# Side-chain replacements in a minibinder against RimM

The target is the PRC barrel domain of ribosome maturation factor RimM from Nostoc sp.

Target sequence: GEDEYHVVDLIGMEVFLQASGDLVGAVVDVIPAGNDLLEVSLHEPVTSDKKPKTVLIPFVKAIAPVVDLQTRRIEITPPPGL

Starting minibinder sequence: ESTKKERIRKIKRVLKTFKKWIKAEPGGEMGDELKDVFANALSVLNRYRVEDASLTGLPLPERPIGLEEVDLNMPDN

Here is the predicted structure of the unmutated complex.
Amino acid sequence: GEDEYHVVDLIGMEVFLQASGDLVGAVVDVIPAGNDLLEVSLHEPVTSDKKPKTVLIPFVKAIAPVVDLQTRRIEITPPPGL
Amino acid sequence: ESTKKERIRKIKRVLKTFKKWIKAEPGGEMGDELKDVFANALSVLNRYRVEDASLTGLPLPERPIGLEEVDLNMPDN
Repeated sequence: GEDEYHVVDLIGMEVFLQASGDLVGAVVDVIPAGNDLLEVSLHEPVTSDKKPKTVLIPFVKAIAPVVDLQTRRIEITPPPGL
Repeated sequence: ESTKKERIRKIKRVLKTFKKWIKAEPGGEMGDELKDVFANALSVLNRYRVEDASLTGLPLPERPIGLEEVDLNMPDN
């Protein structure tokens, strides 16, 4: 298959940690930054209002190796400290 | 959907995260990919810095921001 994805296809997809299966959150935006960055709205909100409620994940195969458009799931393998 | 100013702020935020990940020295493909993503994002940020100076008629930045200068020269907000 093709490795190209449209932003509209990615919005709303649920993002999971591949190692644990834990839900991280849902894609709310894609930020062009040389590589695209997935902006993921966190499933469990941060308890402090001084931190953003989203995280930015580089959309590259090493970090986001699985994108399943049929199930609308993305699996990520980021280093710790996300 | 994001404004240019918001995009720049998000790029600065993620560069700090990428720098932290690179310093943790993950091996193999992950380490190589992190360096590439960091370099690409930093290139975009430095392009915006030059563009902003040109649009406002201010002097061009003396030199691009590099890896060692992330966190020291970039406010969080």

Every structure and effect described here is a prediction, and none rests on a binding measurement.

## Trial 1: Lys4→Leu

Lys4→Leu, in the binder's first helix, is computed to be slightly favorable relative to the starting design. Neither side chain holds a steady contact with the target, so any benefit is probably indirect. Elsewhere, binder Glu25 settles against target Pro79 and binder Tyr48 hydrogen-bonds to the backbone of target Pro32, while some other contacts lapse. This variant becomes the reference, the best design so far and the basis for the next replacement.

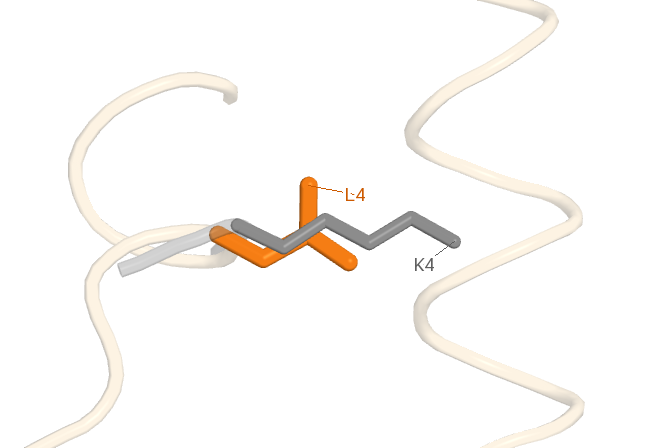
Lys4→Leu, with the old side chain gray and the new one orange; target residues, blue in close-ups, are too distant to appear here. These views use one predicted model apiece and draw its polar contacts as dashes; a bond that most other predictions lack is treated as absent in the text.

## Trial 2: Asp71→Ser

In a binder loop, Asp71→Ser is expected to enhance affinity. It removes a negative charge, but neither residue engages the target, and the contacts do not explain the gain. Ser71 joins the reference.

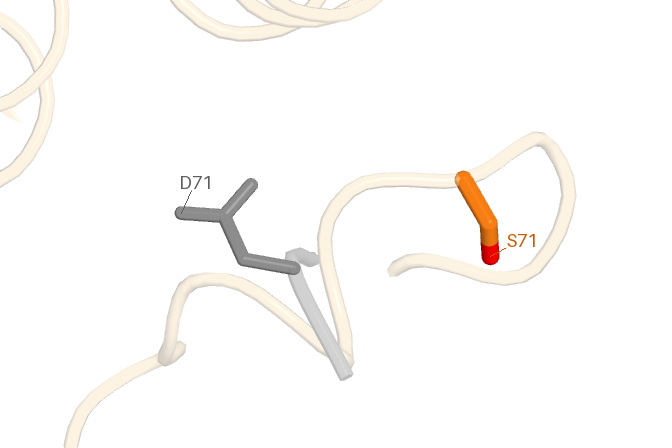
Asp71→Ser, with the old binder laid onto the new pose and no target residue near enough to draw.

## Trial 3: Ala39→Ser

Ala39→Ser, in the binder's second helix, is computed to be neutral. The alanine has no lasting partner on the target and the added hydroxyl finds none, which may be why it matters so little. The reference keeps Ala39.

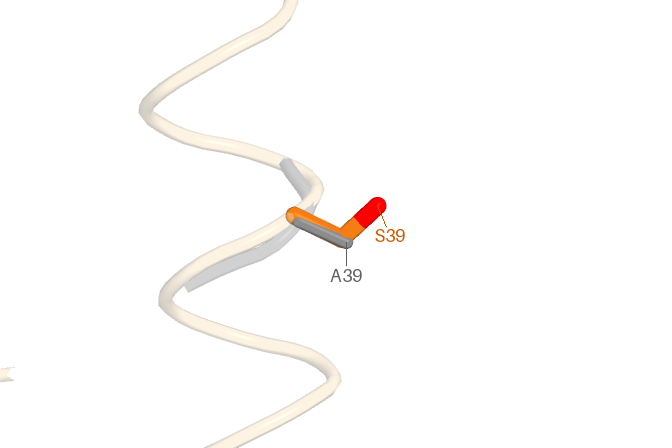
Ala39→Ser, with no target residue within drawing distance.

## Trial 4: Trp21→Ile

A large reduction in affinity is expected from Trp21→Ile in the first helix. The broad indole ring lies against a nonpolar patch formed by target Pro58, Ile63, Pro78, Pro79 and Leu82. Isoleucine reaches only Pro79, and the binder shifts its pose. Proline rings stack well on aromatic faces, and a smaller, branched side chain apparently cannot cover the same surface. Trp21 stays.

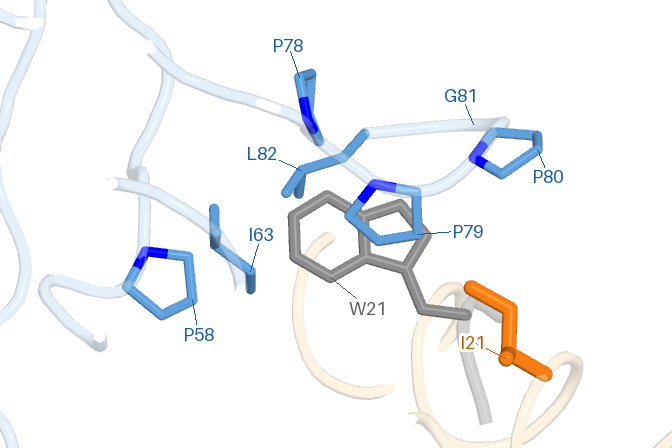
Trp21→Ile beside target Pro58, Ile63 and the stretch from Pro78 to Leu82.

## Trial 5: Thr17→Asn

The first-helix replacement Thr17→Asn is computed to be unfavorable. Threonine makes no persistent target contact, and asparagine only grazes target Gly81. Nearby, however, binder Val14 loses target Leu56, and binder Phe18 loses target Leu37 and Pro58. Asparagine is more polar and a poor helix former, so it may unsettle this nonpolar stretch. The reference is unchanged.

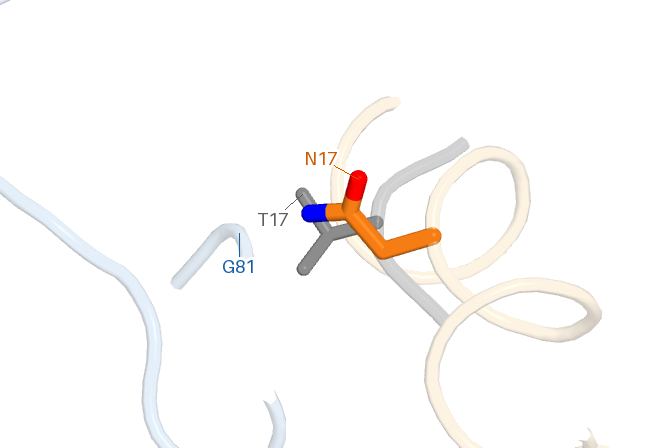
Thr17→Asn near target Gly81.

## Trial 6: Glu69→Asp

Glu69→Asp is expected to leave affinity about the same. This binder loop residue gets shorter but keeps its charge, and has no steady hold on the target in either form. Contacts gained and lost elsewhere seem to balance, and Glu69 is retained.

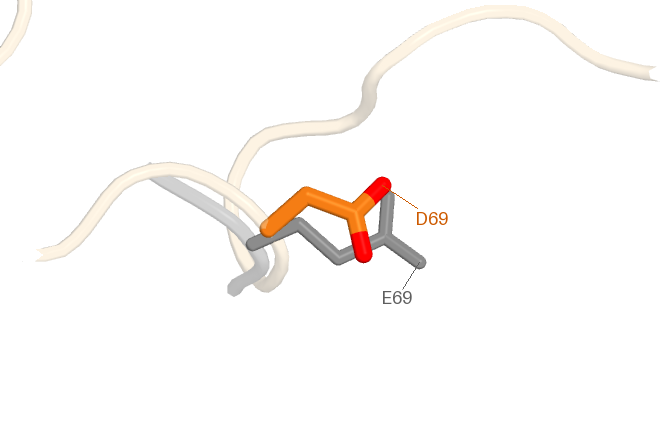
Glu69→Asp, with no target residue close enough to show.

## Trial 7: Trp21→Ala

Trp21→Ala, in the first helix, is computed to be strongly unfavorable. Of the proline-rich target patch that tryptophan covers, the methyl group touches only Pro79, and the pose again moves. Alanine and isoleucine both fare badly, which suggests that nonpolar character is not enough and that the large, flat ring matters. The reference keeps its tryptophan.

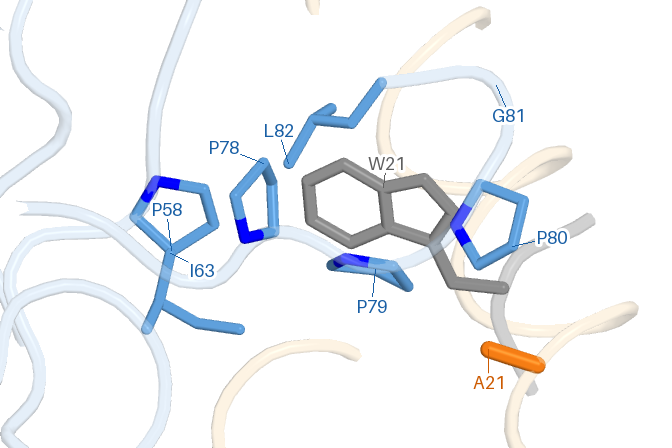
Trp21→Ala with target Pro58, Ile63 and Pro78 through Leu82.

## Trial 8: Arg7→Tyr + Val44→Thr

Together, Arg7→Tyr + Val44→Thr are computed to be neutral. In the first helix, binder Arg7 rests on target Pro32, whereas tyrosine spans Ile31 as well. In the second, binder Thr44 preserves valine's contact with target Ala33 and adds a hydrogen bond to the backbone of target Gly34. Packing is rearranged elsewhere, with binder Phe18 leaving target Leu37, for example. This trial alone cannot separate the two effects, and the pair is not adopted.

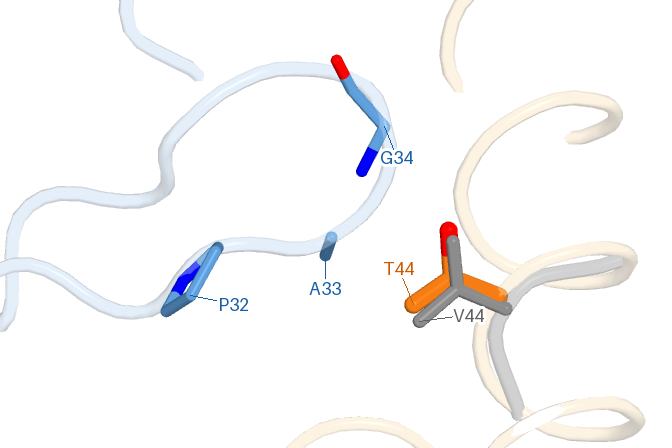
Val44→Thr, one replacement of the pair, beside target Pro32, Ala33 and Gly34.

## Trial 9: Lys10→Asp

Lys10→Asp, in the first helix, is expected to reduce affinity sharply. Lysine lays its long chain against target Ile31, Glu39 and Leu56 and forms a salt bridge with that glutamate. Aspartate still touches Leu56 and hydrogen-bonds to target Thr54, but the bridge is gone and the binder sits differently. Shorter reach and a negative charge near an acidic residue probably both contribute. Lys10 remains.

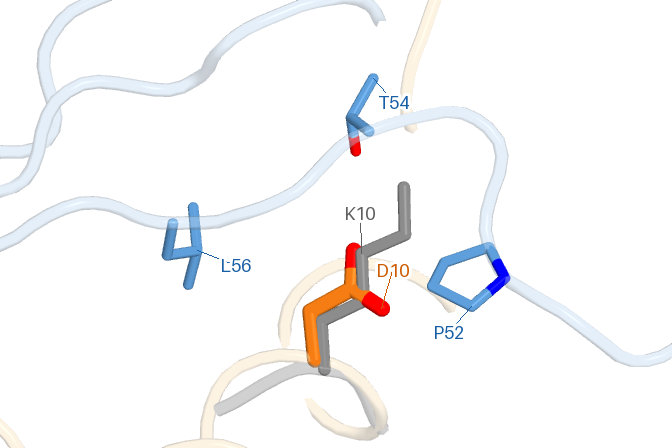
Lys10→Asp with target Pro52, Thr54 and Leu56, the old binder superposed on the new pose.

## Trial 10: Val44→Thr

On its own, Val44→Thr is computed to be favorable. Threonine has nearly the shape of valine, so this second-helix residue still fits against target Ala33, while its hydroxyl bonds to the backbone of target Gly34. Loops often leave backbone groups available to such a partner, a plausible source of the gain. By comparison, Arg7→Tyr appears to cancel this benefit in trial 8. Thr44 enters the reference.

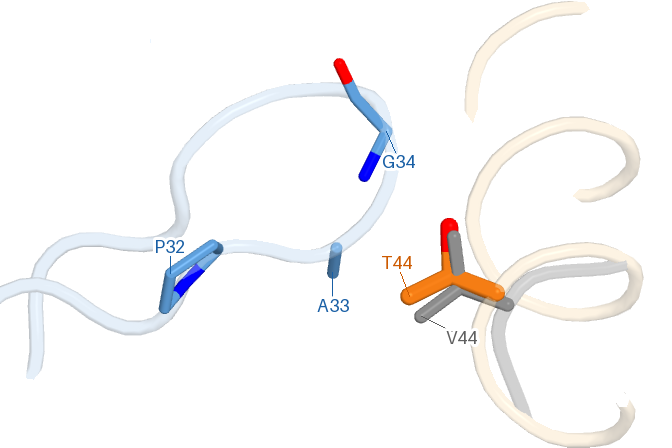
Val44→Thr next to target Pro32, Ala33 and Gly34.

## Trial 11: Met30→Phe

No appreciable change in affinity is expected from Met30→Phe in the second helix. Both side chains sit against target Ala62 and Ile63, and the ring also reaches target Pro79. Meanwhile, binder Lys10 slips off target Leu56. The site seems to accept either bulky nonpolar residue, and Met30 is kept.

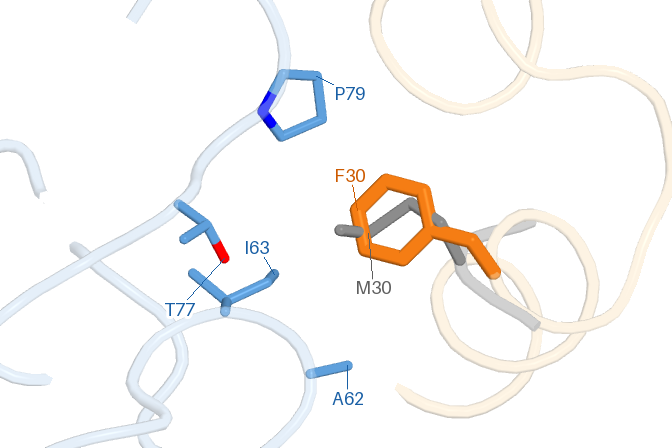
Met30→Phe among target Ala62, Ile63, Thr77 and Pro79.

## Trial 12: Phe18→Tyr + Glu62→Lys

The combination Phe18→Tyr + Glu62→Lys is expected to reduce affinity. Binder Phe18, in the first helix, contacts target Leu37 and Pro58, but tyrosine retains only Pro58. Binder Val37 also loses its contact with that proline. Position 62, in a binder loop, has no stable target contact with either charge. A hydroxyl may be poorly accommodated on this nonpolar surface, although the charge reversal could also be responsible. Neither replacement is carried forward.

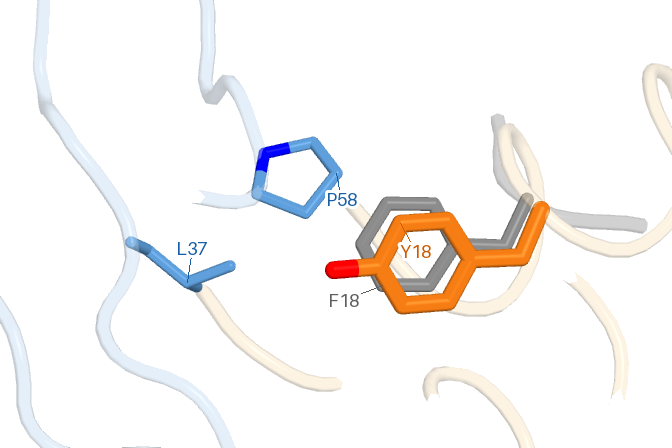
Phe18→Tyr facing target Leu37 and Pro58.

## Trial 13: Glu1→Arg + Tyr48→Ile

Glu1→Arg + Tyr48→Ile is computed to make little difference. At the binder's N-terminus, glutamate brushes target Asp29, while arginine finds no steady partner. In the second helix, isoleucine cannot supply the hydrogen bond from binder Tyr48 to the backbone of target Pro32, though binder Arg7 now bonds to that backbone. This exchange may compensate for the loss. The reference stays as it is.

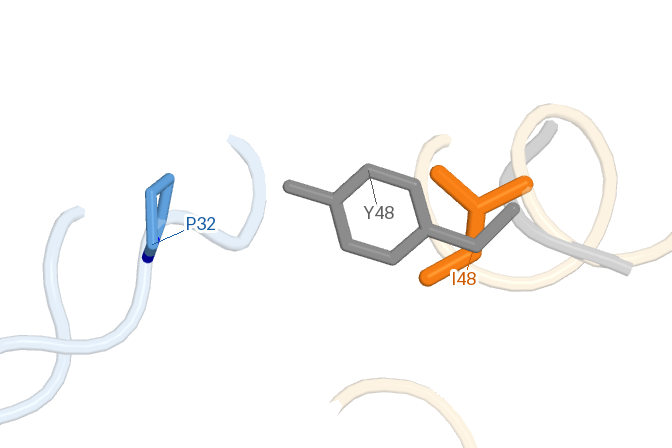
Tyr48→Ile near target Pro32.

## Trial 14: Glu6→Arg + Asp36→Thr

A slight enhancement of affinity is expected with Glu6→Arg + Asp36→Thr. Binder Glu6, in the first helix, has no regular target contact, whereas arginine forms salt bridges with target Asp29 and Glu39. In the second helix, binder residue 36 only skims target Asn35 before and after. The new charge pairing is a reasonable explanation, but neither replacement is tested alone, so the gain belongs to the pair. Both join the reference.

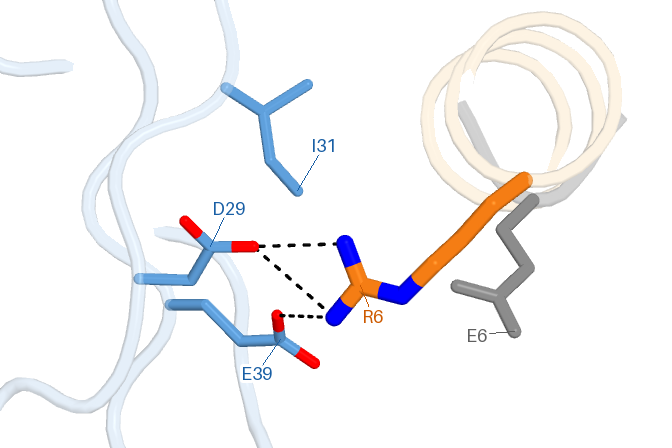
Glu6→Arg with target Asp29, Ile31 and Glu39.

## Trial 15: Ser54→Ile

Ser54→Ile, in the second helix, is computed to be neutral. Neither the small polar residue nor the larger nonpolar one engages the target, and the other contacts are undisturbed. The binder keeps Ser54.

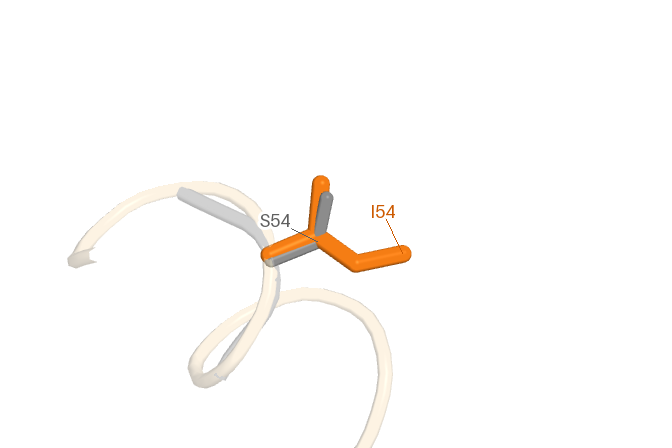
Ser54→Ile, with no target residue near enough to appear.

## Trial 16: Leu34→Ile

Affinity is expected to hold about level with Leu34→Ile in the second helix. Leucine lightly touches target Ile63 and Pro79, while its isomer rests more firmly on Pro79 alone. Binder Trp21 gains a hydrogen bond to the backbone of target Pro80 but loses target Leu82. The contacts appear to be redistributed without net benefit, so Leu34 stays.

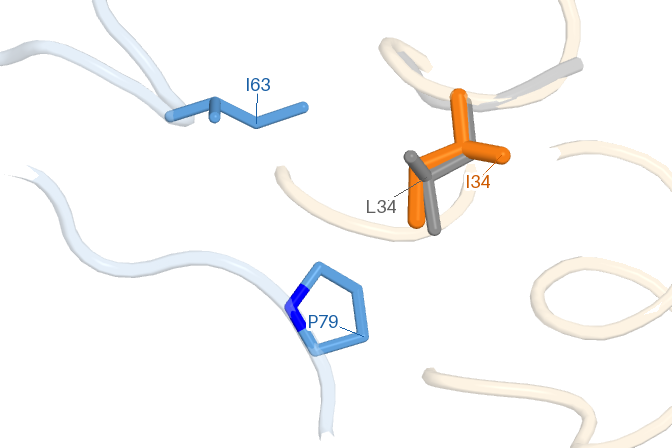
Leu34→Ile beside target Ile63 and Pro79.

## The resulting design and what the target wants

The best design overall is the reference from trial 14, which carries Lys4→Leu + Glu6→Arg + Asp36→Thr + Val44→Thr + Asp71→Ser. It is computed to be far more favorable than the start, and its interface is predicted with confidence.

Final sequence: ESTLKRRIRKIKRVLKTFKKWIKAEPGGEMGDELKTVFANALSTLNRYRVEDASLTGLPLPERPIGLEEVSLNMPDN

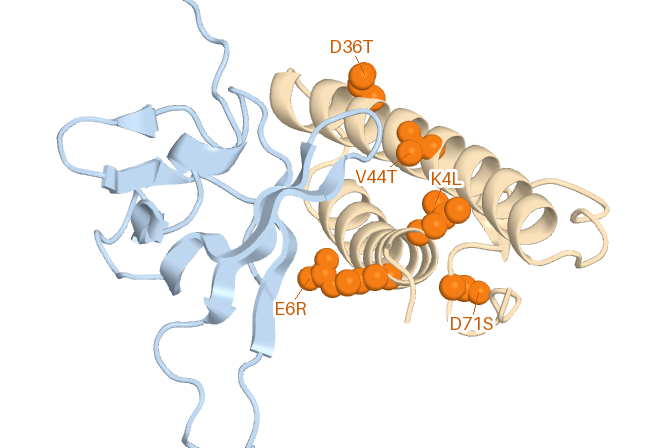
The whole final complex, with the target pale blue, the binder pale orange and the side chains that differ from the start as orange spheres.

The predictions favor a large aromatic residue at binder position 21, where tryptophan covers target Pro58, Pro78, Pro79 and Leu82. Nonpolar side chains extend this surface: binder Val14 meets target Leu37 and Leu56, binder Phe18 and Val37 meet target Pro58, and either methionine or phenylalanine at binder position 30 suits target Ala62 and Ile63.

Opposite target Asp29 and Glu39, the predictions favor long, positively charged side chains, namely binder Lys10 and, less certainly, Arg6. Along the target loop from Ala33 to Asn35, they favor compact residues that both pack and hydrogen-bond, as binder Thr44 and the unvaried Asn40 do. Binder Leu4 and Ser71 are also preferred, though no direct contact explains why.

The changes to avoid, by these predictions, are shrinking binder Trp21, placing aspartate at position 10 or asparagine at position 17, and combining Tyr18 with Lys62. An extra contact does not reliably improve a design, so each replacement is best judged by what the whole interface keeps as well as by what the new side chain adds.